Nanobody variants against a Ligilactobacillus equi CSD domain-containing protein

Target sequence: MLTGTVSRFNSDKGFGFIELDGNKANPIFVYRSAIMTATRTLAKGQKVSFQVVRGLKNVQAVMVKPIED

Starting nanobody sequence: QVQLVESGGGPVEAGGSLRLSCAASGRTSSIEMMAWFRQAPGKEREFLSVLIYLLDTTSIADSVKGRFTMSRDPAKITVYLQMNGLKPEDTAVYYCAAQTRYSDIPYPSRGAYDDWGQGTQVTVSS

A model of the two together, with the target as the first chain:
């Protein structure tokens, strides 16, 4: 299981980016539909757990869940 | 499932460098991640770095950032740990680990990995 921090989330367009813990260079794309919260939204700075899959154009985060710490 | 063999350990003077290698064999197509850990005498295994194959990306622990670098062979399932600026406190057995099955355990935890090498000793003298 991967962990990281939300670097940005565009609520209007329904996507965001996650910085992997220990490596900020290549943020990982996340669609709103992959967010496992009631609101399907994330805030900048939110700690998350996730998995990755190969999407059509890029690798993207799935099963994205808020975590403490 | 996979066999992991570390090499490149040994004695080194403080300030020196070593490059560790971990060669994987067996069902290597199942490997999702490979990681380096170390264990000093009387301490728990400490996470150092991970390579996440799908991302082609490494993550490195803050304690060794700037001194240690993880890389991979482009043709083989082999990973390296380049260790620079070695200190006596880096003395430990260094382990290679692989995740070949999904785990809900976060990747810095030893429990996320289901195959381990036997380890290679690194001894840094002052």
């Amino acid at each position: 299981m991967l962990t990281g921090t939300v670097s940005r989330f565009n609520s209007d367009k329904g996507f965001g980016f996650i910085e992997l813990d220990g490596n900020k260079a290549n943020p990982i794309f996340v669609y709103r539909s992959a967010i496992m919260t009631a609101t399907r939204t994330l805030a900048k700075g939110q700690k998350v757990s996730f998995q990755v899959v190969r999407g059509l154009k890029n690798v993207q985060a799935v099963m994205v869940k808020p975590i403490e710490d | 499932q996979v066999q992991l063999v570390e090499s490149g350990g040994g004695p080194v003077e403080a300030g020196g460098s070593l490059r560790l290698s971990c060669a994987a064999s067996g069902r290597t197509s199942s490997i999702e991640m490979m990681a380096w850990f170390r264990q000093a005498p009387g301490k728990e295994r400490e996470f150092l770095s991970v390579l996440i194959y799908l991302l082609d990306t490494t993550s490195i622990a803050d304690s060794v950032k700037g001194r240690f670098t993880m890389s991979r062979d482009p043709a083989k399932i082999t990973v390296y740990l380049q260790m620079n600026g070695l200190k006596p406190e880096d003395t430990a057995v260094y382990y290679c680990a692989a995740q070949t099955r999904y785990s809900d355990i976060p990747y810095p935890s030893r429990g996320a990995y289901d195959d381990w090498g036997q380890g290679t000793q690194v001894t840094v003298s002052s």

The site combined the target's strand residues Leu2, Thr3, Leu20, Ile28, Gln51 to Arg54 and Val59 with its loop residues Met1 and Asp21 to Asn23. The nanobody met it mainly through CDR2 and CDR3. Numbering runs sequentially along each chain, not by an antibody scheme. All structures and effects came from computational prediction, and none was measured. Each variant was compared with the working design, initially the starting nanobody.

S59Y + Y102T + P106F + Y107F was predicted to bind far worse, and no reliable pose emerged. The edits removed the hydroxyls through which the binder's Ser59 and Tyr107 could bond to the target's Asp21 backbone, and replaced Tyr102 and Pro106, which lay against the target's Gln51 and Met1. No single edit could be blamed.

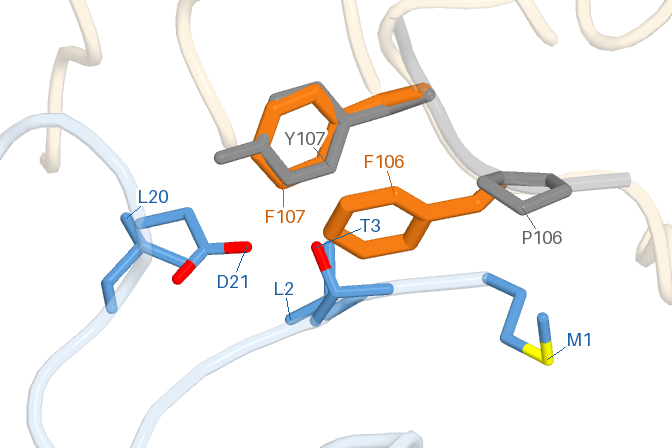
Y107F and P106F overlaid on the earlier pose near the target's Met1, Leu2 and Asp21, with old side chains gray, new ones orange and target residues blue. Throughout, dashed lines are the polar contacts of just the one model drawn; the discussion ignores those that don't recur across predictions.

L55V + Y102L left predicted binding about the same and was not kept. In CDR2, Leu55 had touched the target's Ile28, Val52 and Val59, whereas the shorter valine reached only Val52. In CDR3, Leu102 still rested on the target's Gln51 but could not hydrogen-bond to it. New bonds from the binder's Thr57 and Ser103 may have offset these and other losses.

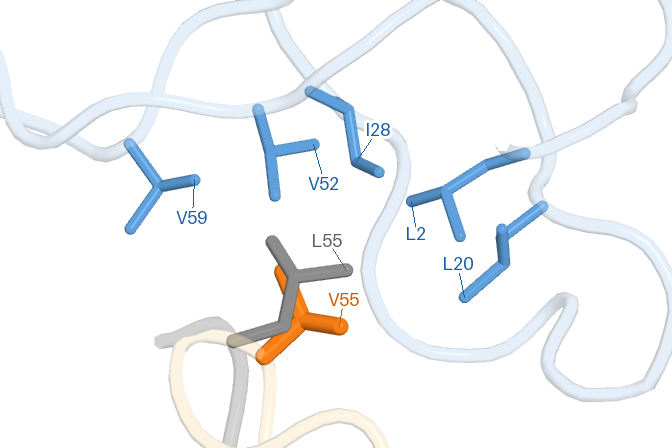
L55V beside the target's Ile28, Val52 and Val59.

L55I + Y107L underperformed in silico, leaving the pose uncertain. Both edits kept hydrophobic side chains but altered their shape, including removing the ring that had covered the target's Leu2 and Leu20. Their effects could not be separated.

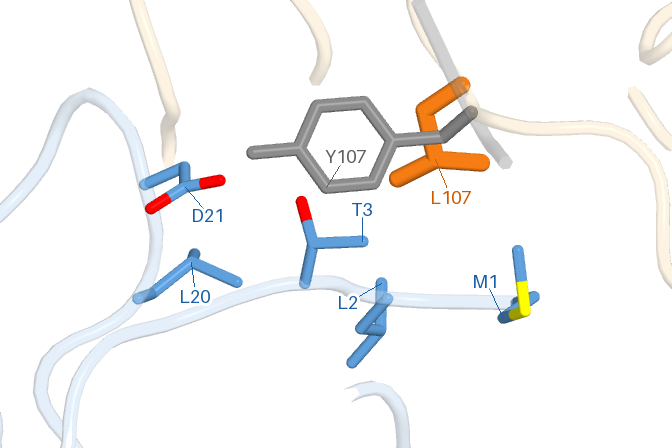
Y107L near the target's Met1, Leu2, Leu20 and Asp21.

I52L + T57N was also expected to hurt. The binder's Ile52 had sat on the target's Leu2 and Leu20, and its Thr57 on the target's Asn23. Both edits removed branching next to the backbone, which might have loosened CDR2, but there was no dependable pose to check this against.

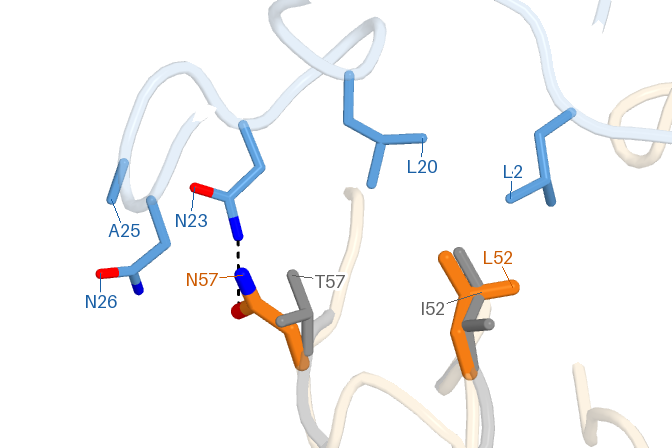
I52L and T57N near the target's Leu2, Leu20 and Asn23.

T58V + Y102R was predicted to bind far better and became the working design. Val58 kept the bond to the target's Asn23, which ran through the binder's backbone and needed no threonine hydroxyl. Arg102 gave up the tyrosine's contacts with the target's Gln51 and bonded to the backbone of its Val52, while the binder's Ser103 gained a backbone bond to Gln51. Arginine's long, hydrogen-donating side chain suits an exposed strand carbonyl and plausibly drove the gain, although neither edit was tried alone.

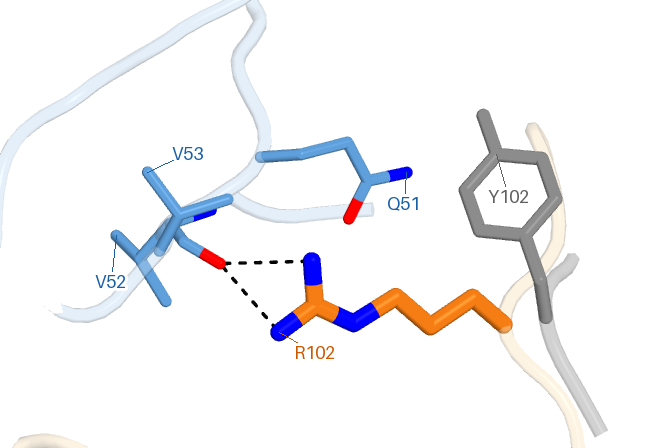
Y102R beside the target's Gln51, Val52 and Val53.

G111R made no appreciable difference to predicted binding and was set aside. Neither glycine nor arginine at this CDR3 position held a steady contact with the target.

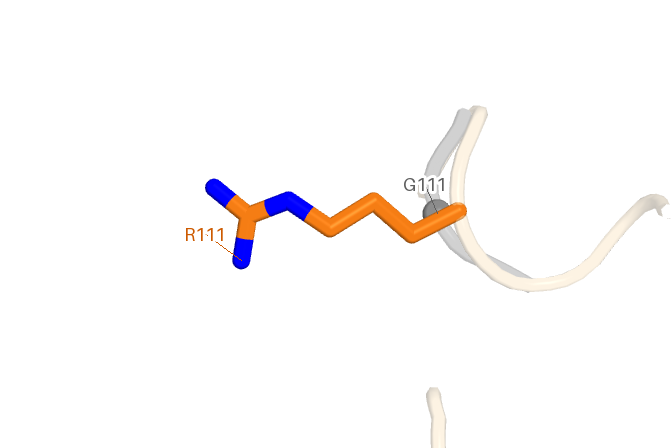
G111R, with no target residue close enough to be drawn.

L54E + P106I was predicted to impair binding severely. The binder's Leu54 had spanned the target's Val52, Val53, Arg54 and Val59. Glutamate formed a salt bridge with Arg54 but lost Val52 and Val53, and the nanobody shifted pose, with Ile106 on the target's Gln51 and Val53 rather than Met1. The charge pair apparently could not repay the disrupted packing.

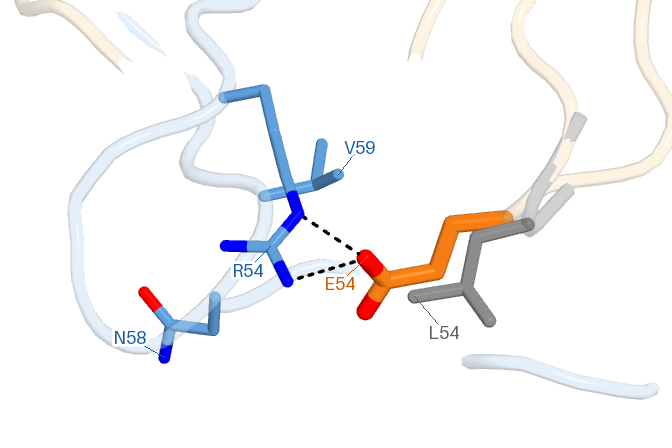
L54E near the target's Arg54 and Val59, with the old binder overlaid on the new pose.

L55I + V58I underperformed by a wide margin in silico. The binder's Ile55 traded the target's Val52 for Asn26 while keeping Ile28 and Val59. Ile58 lost the backbone bond to the target's Asn23, and Met33 in CDR1 left the target's Leu2. Together these changes suggested that CDR2 was less well seated.

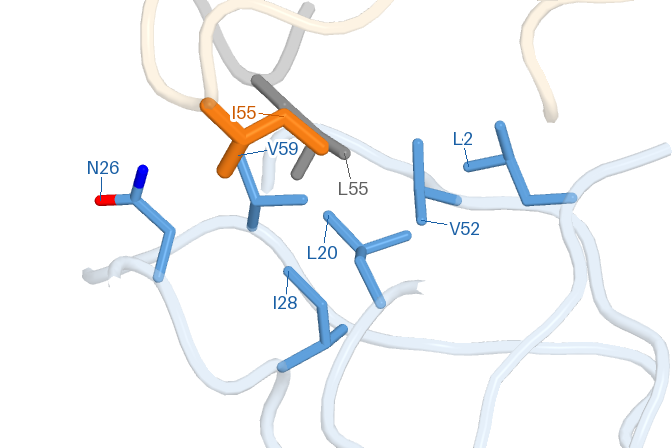
L55I among the target's Asn26, Ile28, Val52 and Val59.

L55F alone was predicted to bind far worse, and the complex could not be modelled with confidence. The hollow formed by the target's Ile28, Val52 and Val59 had accepted leucine, so a rigid aromatic ring was probably too bulky for it.

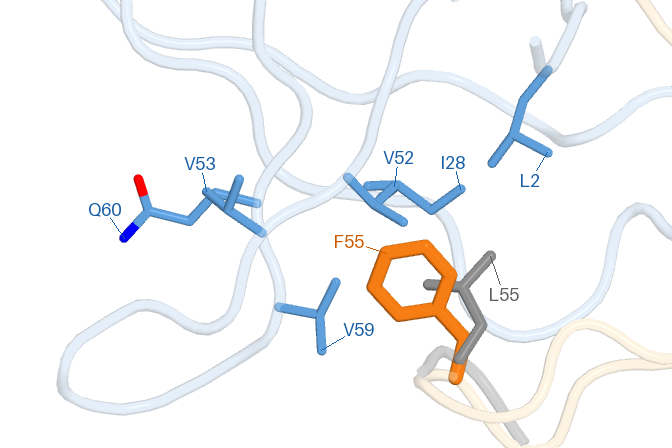
L55F overlaid on the earlier pose near the target's Ile28, Val52 and Val59.

V58Y + Y107D was expected to hurt badly and likewise gave no trustworthy pose. Asp107 would have put a negative charge against the target's hydrophobic Leu2 and near its Asp21. Tyr58 added bulk where the binder had used only its backbone. Either could have been responsible.

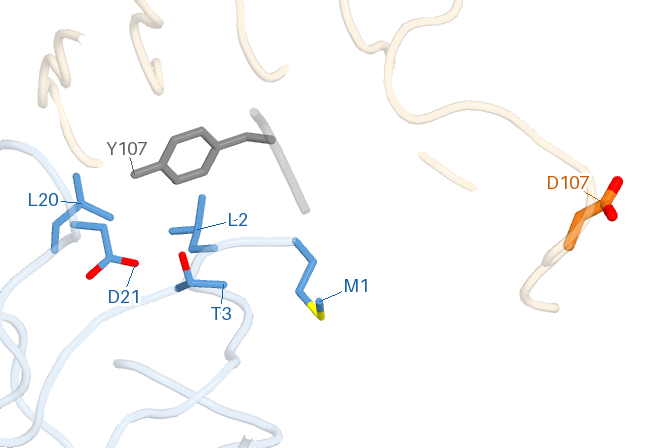
Y107D overlaid on the earlier pose near the target's Leu2, Leu20 and Asp21.

With T57H + S59D + S103L + D104H, the nanobody was predicted to bind worse. Its pose changed: His57 moved from the target's Asn23 to Leu20, and Asp59 from the target's Asp21 and Gly22 to Met1 and Leu2. Leu103 lost the backbone bonds to the target's Met1 and Gln51 and only grazed Arg54, while His104 settled on the target's Val53. The new contacts seemed a poor exchange for the old hydrogen bonds.

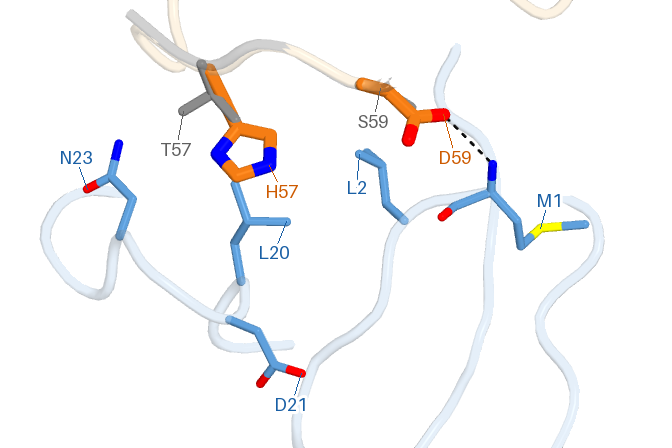
S59D and T57H near the target's Met1, Leu20, Asp21 and Asn23, with the old binder overlaid on the new pose.

I52V + S59A performed about as well as the working design in silico and was not adopted. The binder's smaller Val52 kept the target's Leu2 but lost Leu20. Ala59 gave up the bond to the target's Asp21, stayed on Gly22 and picked up Leu20, perhaps compensating.

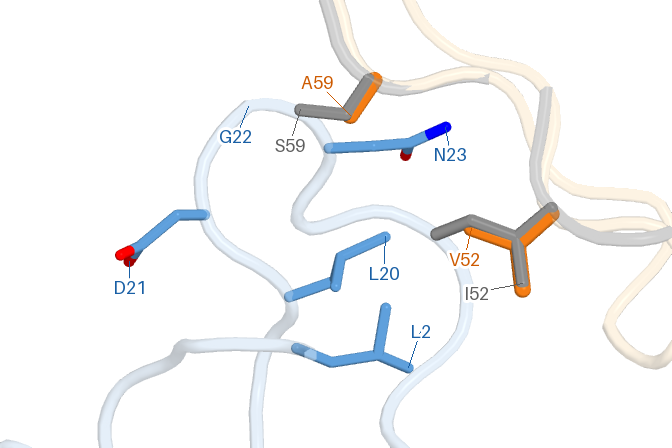
S59A and I52V near the target's Leu2, Leu20, Asp21 and Gly22.

S29F + L54F + L55I + G111R was predicted to improve binding, and all four edits entered the working design. The binder's Phe54 lay along the target's Val52 to Arg54, losing Val59 but adding a backbone bond to Arg54. Ile55 held steadily only to the target's Val59. Elsewhere, the binder's Tyr107 regained the target's Leu20 and Met33 left Leu2. Phe29 and Arg111 made no lasting contact, and L55I had featured in two poorer variants, so the broad ring at 54 was the likeliest contributor, though it was not isolated.

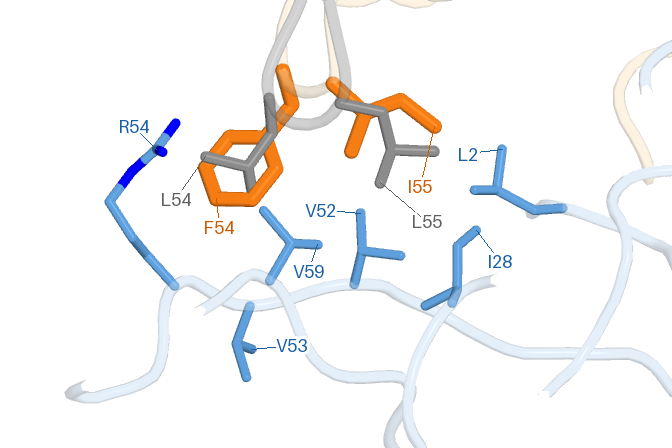
L54F and L55I beside the target's Val52, Val53, Arg54 and Val59.

Y107F on its own outperformed that design in silico and was carried forward. Phenylalanine kept the backbone bond to the target's Met1 and the packing on Leu2 and Leu20. The hydroxyl's bond to the target's Asp21 disappeared, as did the binder's Pro106 contact with Met1. Lost contacts did not explain the gain, though a fully nonpolar ring may have suited the leucine patch better. The same edit had been in the first variant, showing how a group can mask a useful change.

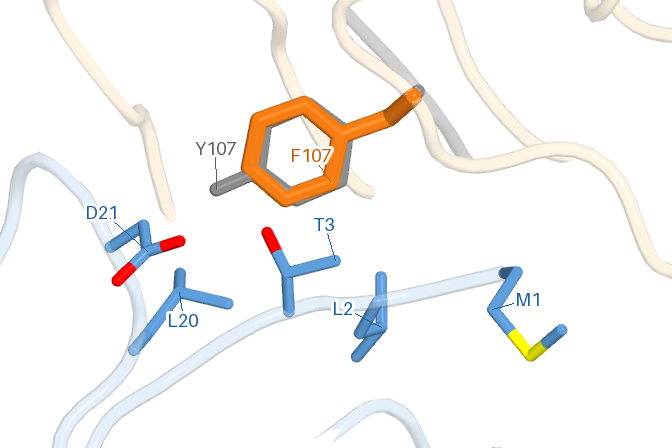
Y107F beside the target's Met1, Leu2, Leu20 and Asp21.

I55L + R102H was predicted to bind much worse. Leu55 touched the target's Val52 and Val59, as Ile55 by then did. His102 fell back onto the target's Gln51, losing the bond to the Val52 backbone, and the binder's Ser103 lost its bond to Gln51. This pointed to the shorter side chain at 102 as the probable cause.

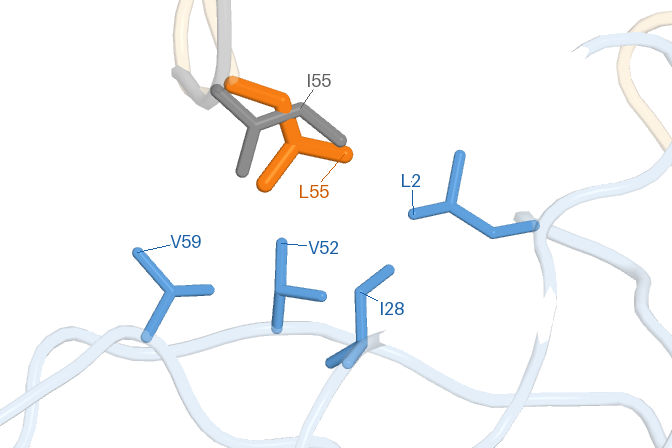
I55L near the target's Ile28, Val52 and Val59.

F54I + I55L + R102H + S103V also fell far short of the working design in silico. The binder's Ile54 lost the target's Val53 and the backbone bond to Arg54, although Leu55 added the target's Ile28. His102 again contacted the target's Gln51 instead of Val52, and Val103 kept only its backbone bond to Met1. Weaker attachment along the target's Gln51 to Arg54 strand was the likely reason.

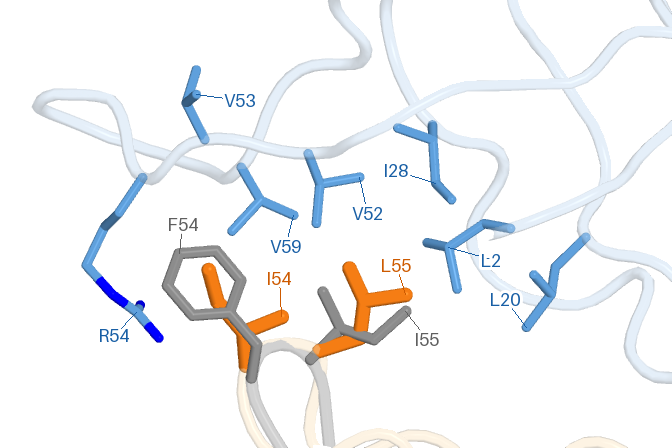
I55L and F54I near the target's Ile28, Val52, Val53 and Arg54.

The best design overall carried S29F + L54F + L55I + T58V + Y102R + Y107F + G111R. It had a confidently modelled interface and was predicted to bind far better than the start.

Final nanobody sequence: QVQLVESGGGPVEAGGSLRLSCAASGRTFSIEMMAWFRQAPGKEREFLSVLIYFIDTVSIADSVKGRFTMSRDPAKITVYLQMNGLKPEDTAVYYCAAQTRRSDIPFPSRRAYDDWGQGTQVTVSS

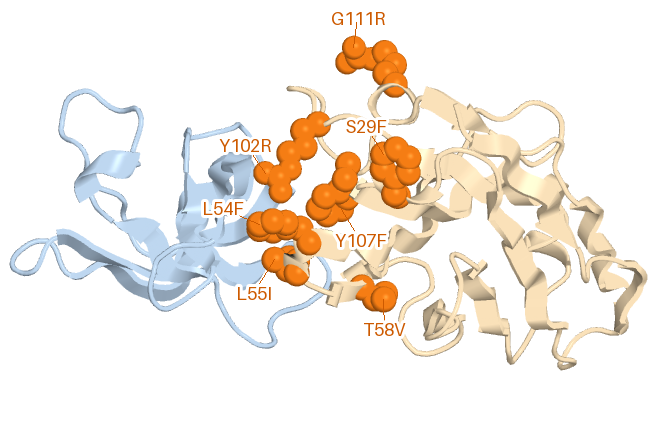
The whole final complex, with the target pale blue, the binder pale orange and side chains that differ from the start as orange spheres.

The predictions favored hydrophobic packing on two patches, framed by backbone hydrogen bonds. The target's Leu2 and Leu20 were best covered by phenylalanine at binder position 107 and a branched aliphatic residue at 52. Its Val52 to Arg54 strand and Val59 suited an aromatic ring at binder position 54, an aliphatic residue at 55, and arginine at 102 reaching the Val52 backbone. The binder's backbone held the target's Met1 through positions 103, 105 and 107, and its Gly22 and Asn23 through 60 and 58, with a small side chain at 59 in between. The clearest thing to avoid was phenylalanine at 55. On the weaker evidence of combined edits, the predictions also disfavored acidic residues at 54, 59 or 107, anything larger than valine at 58, and histidine in place of Arg102.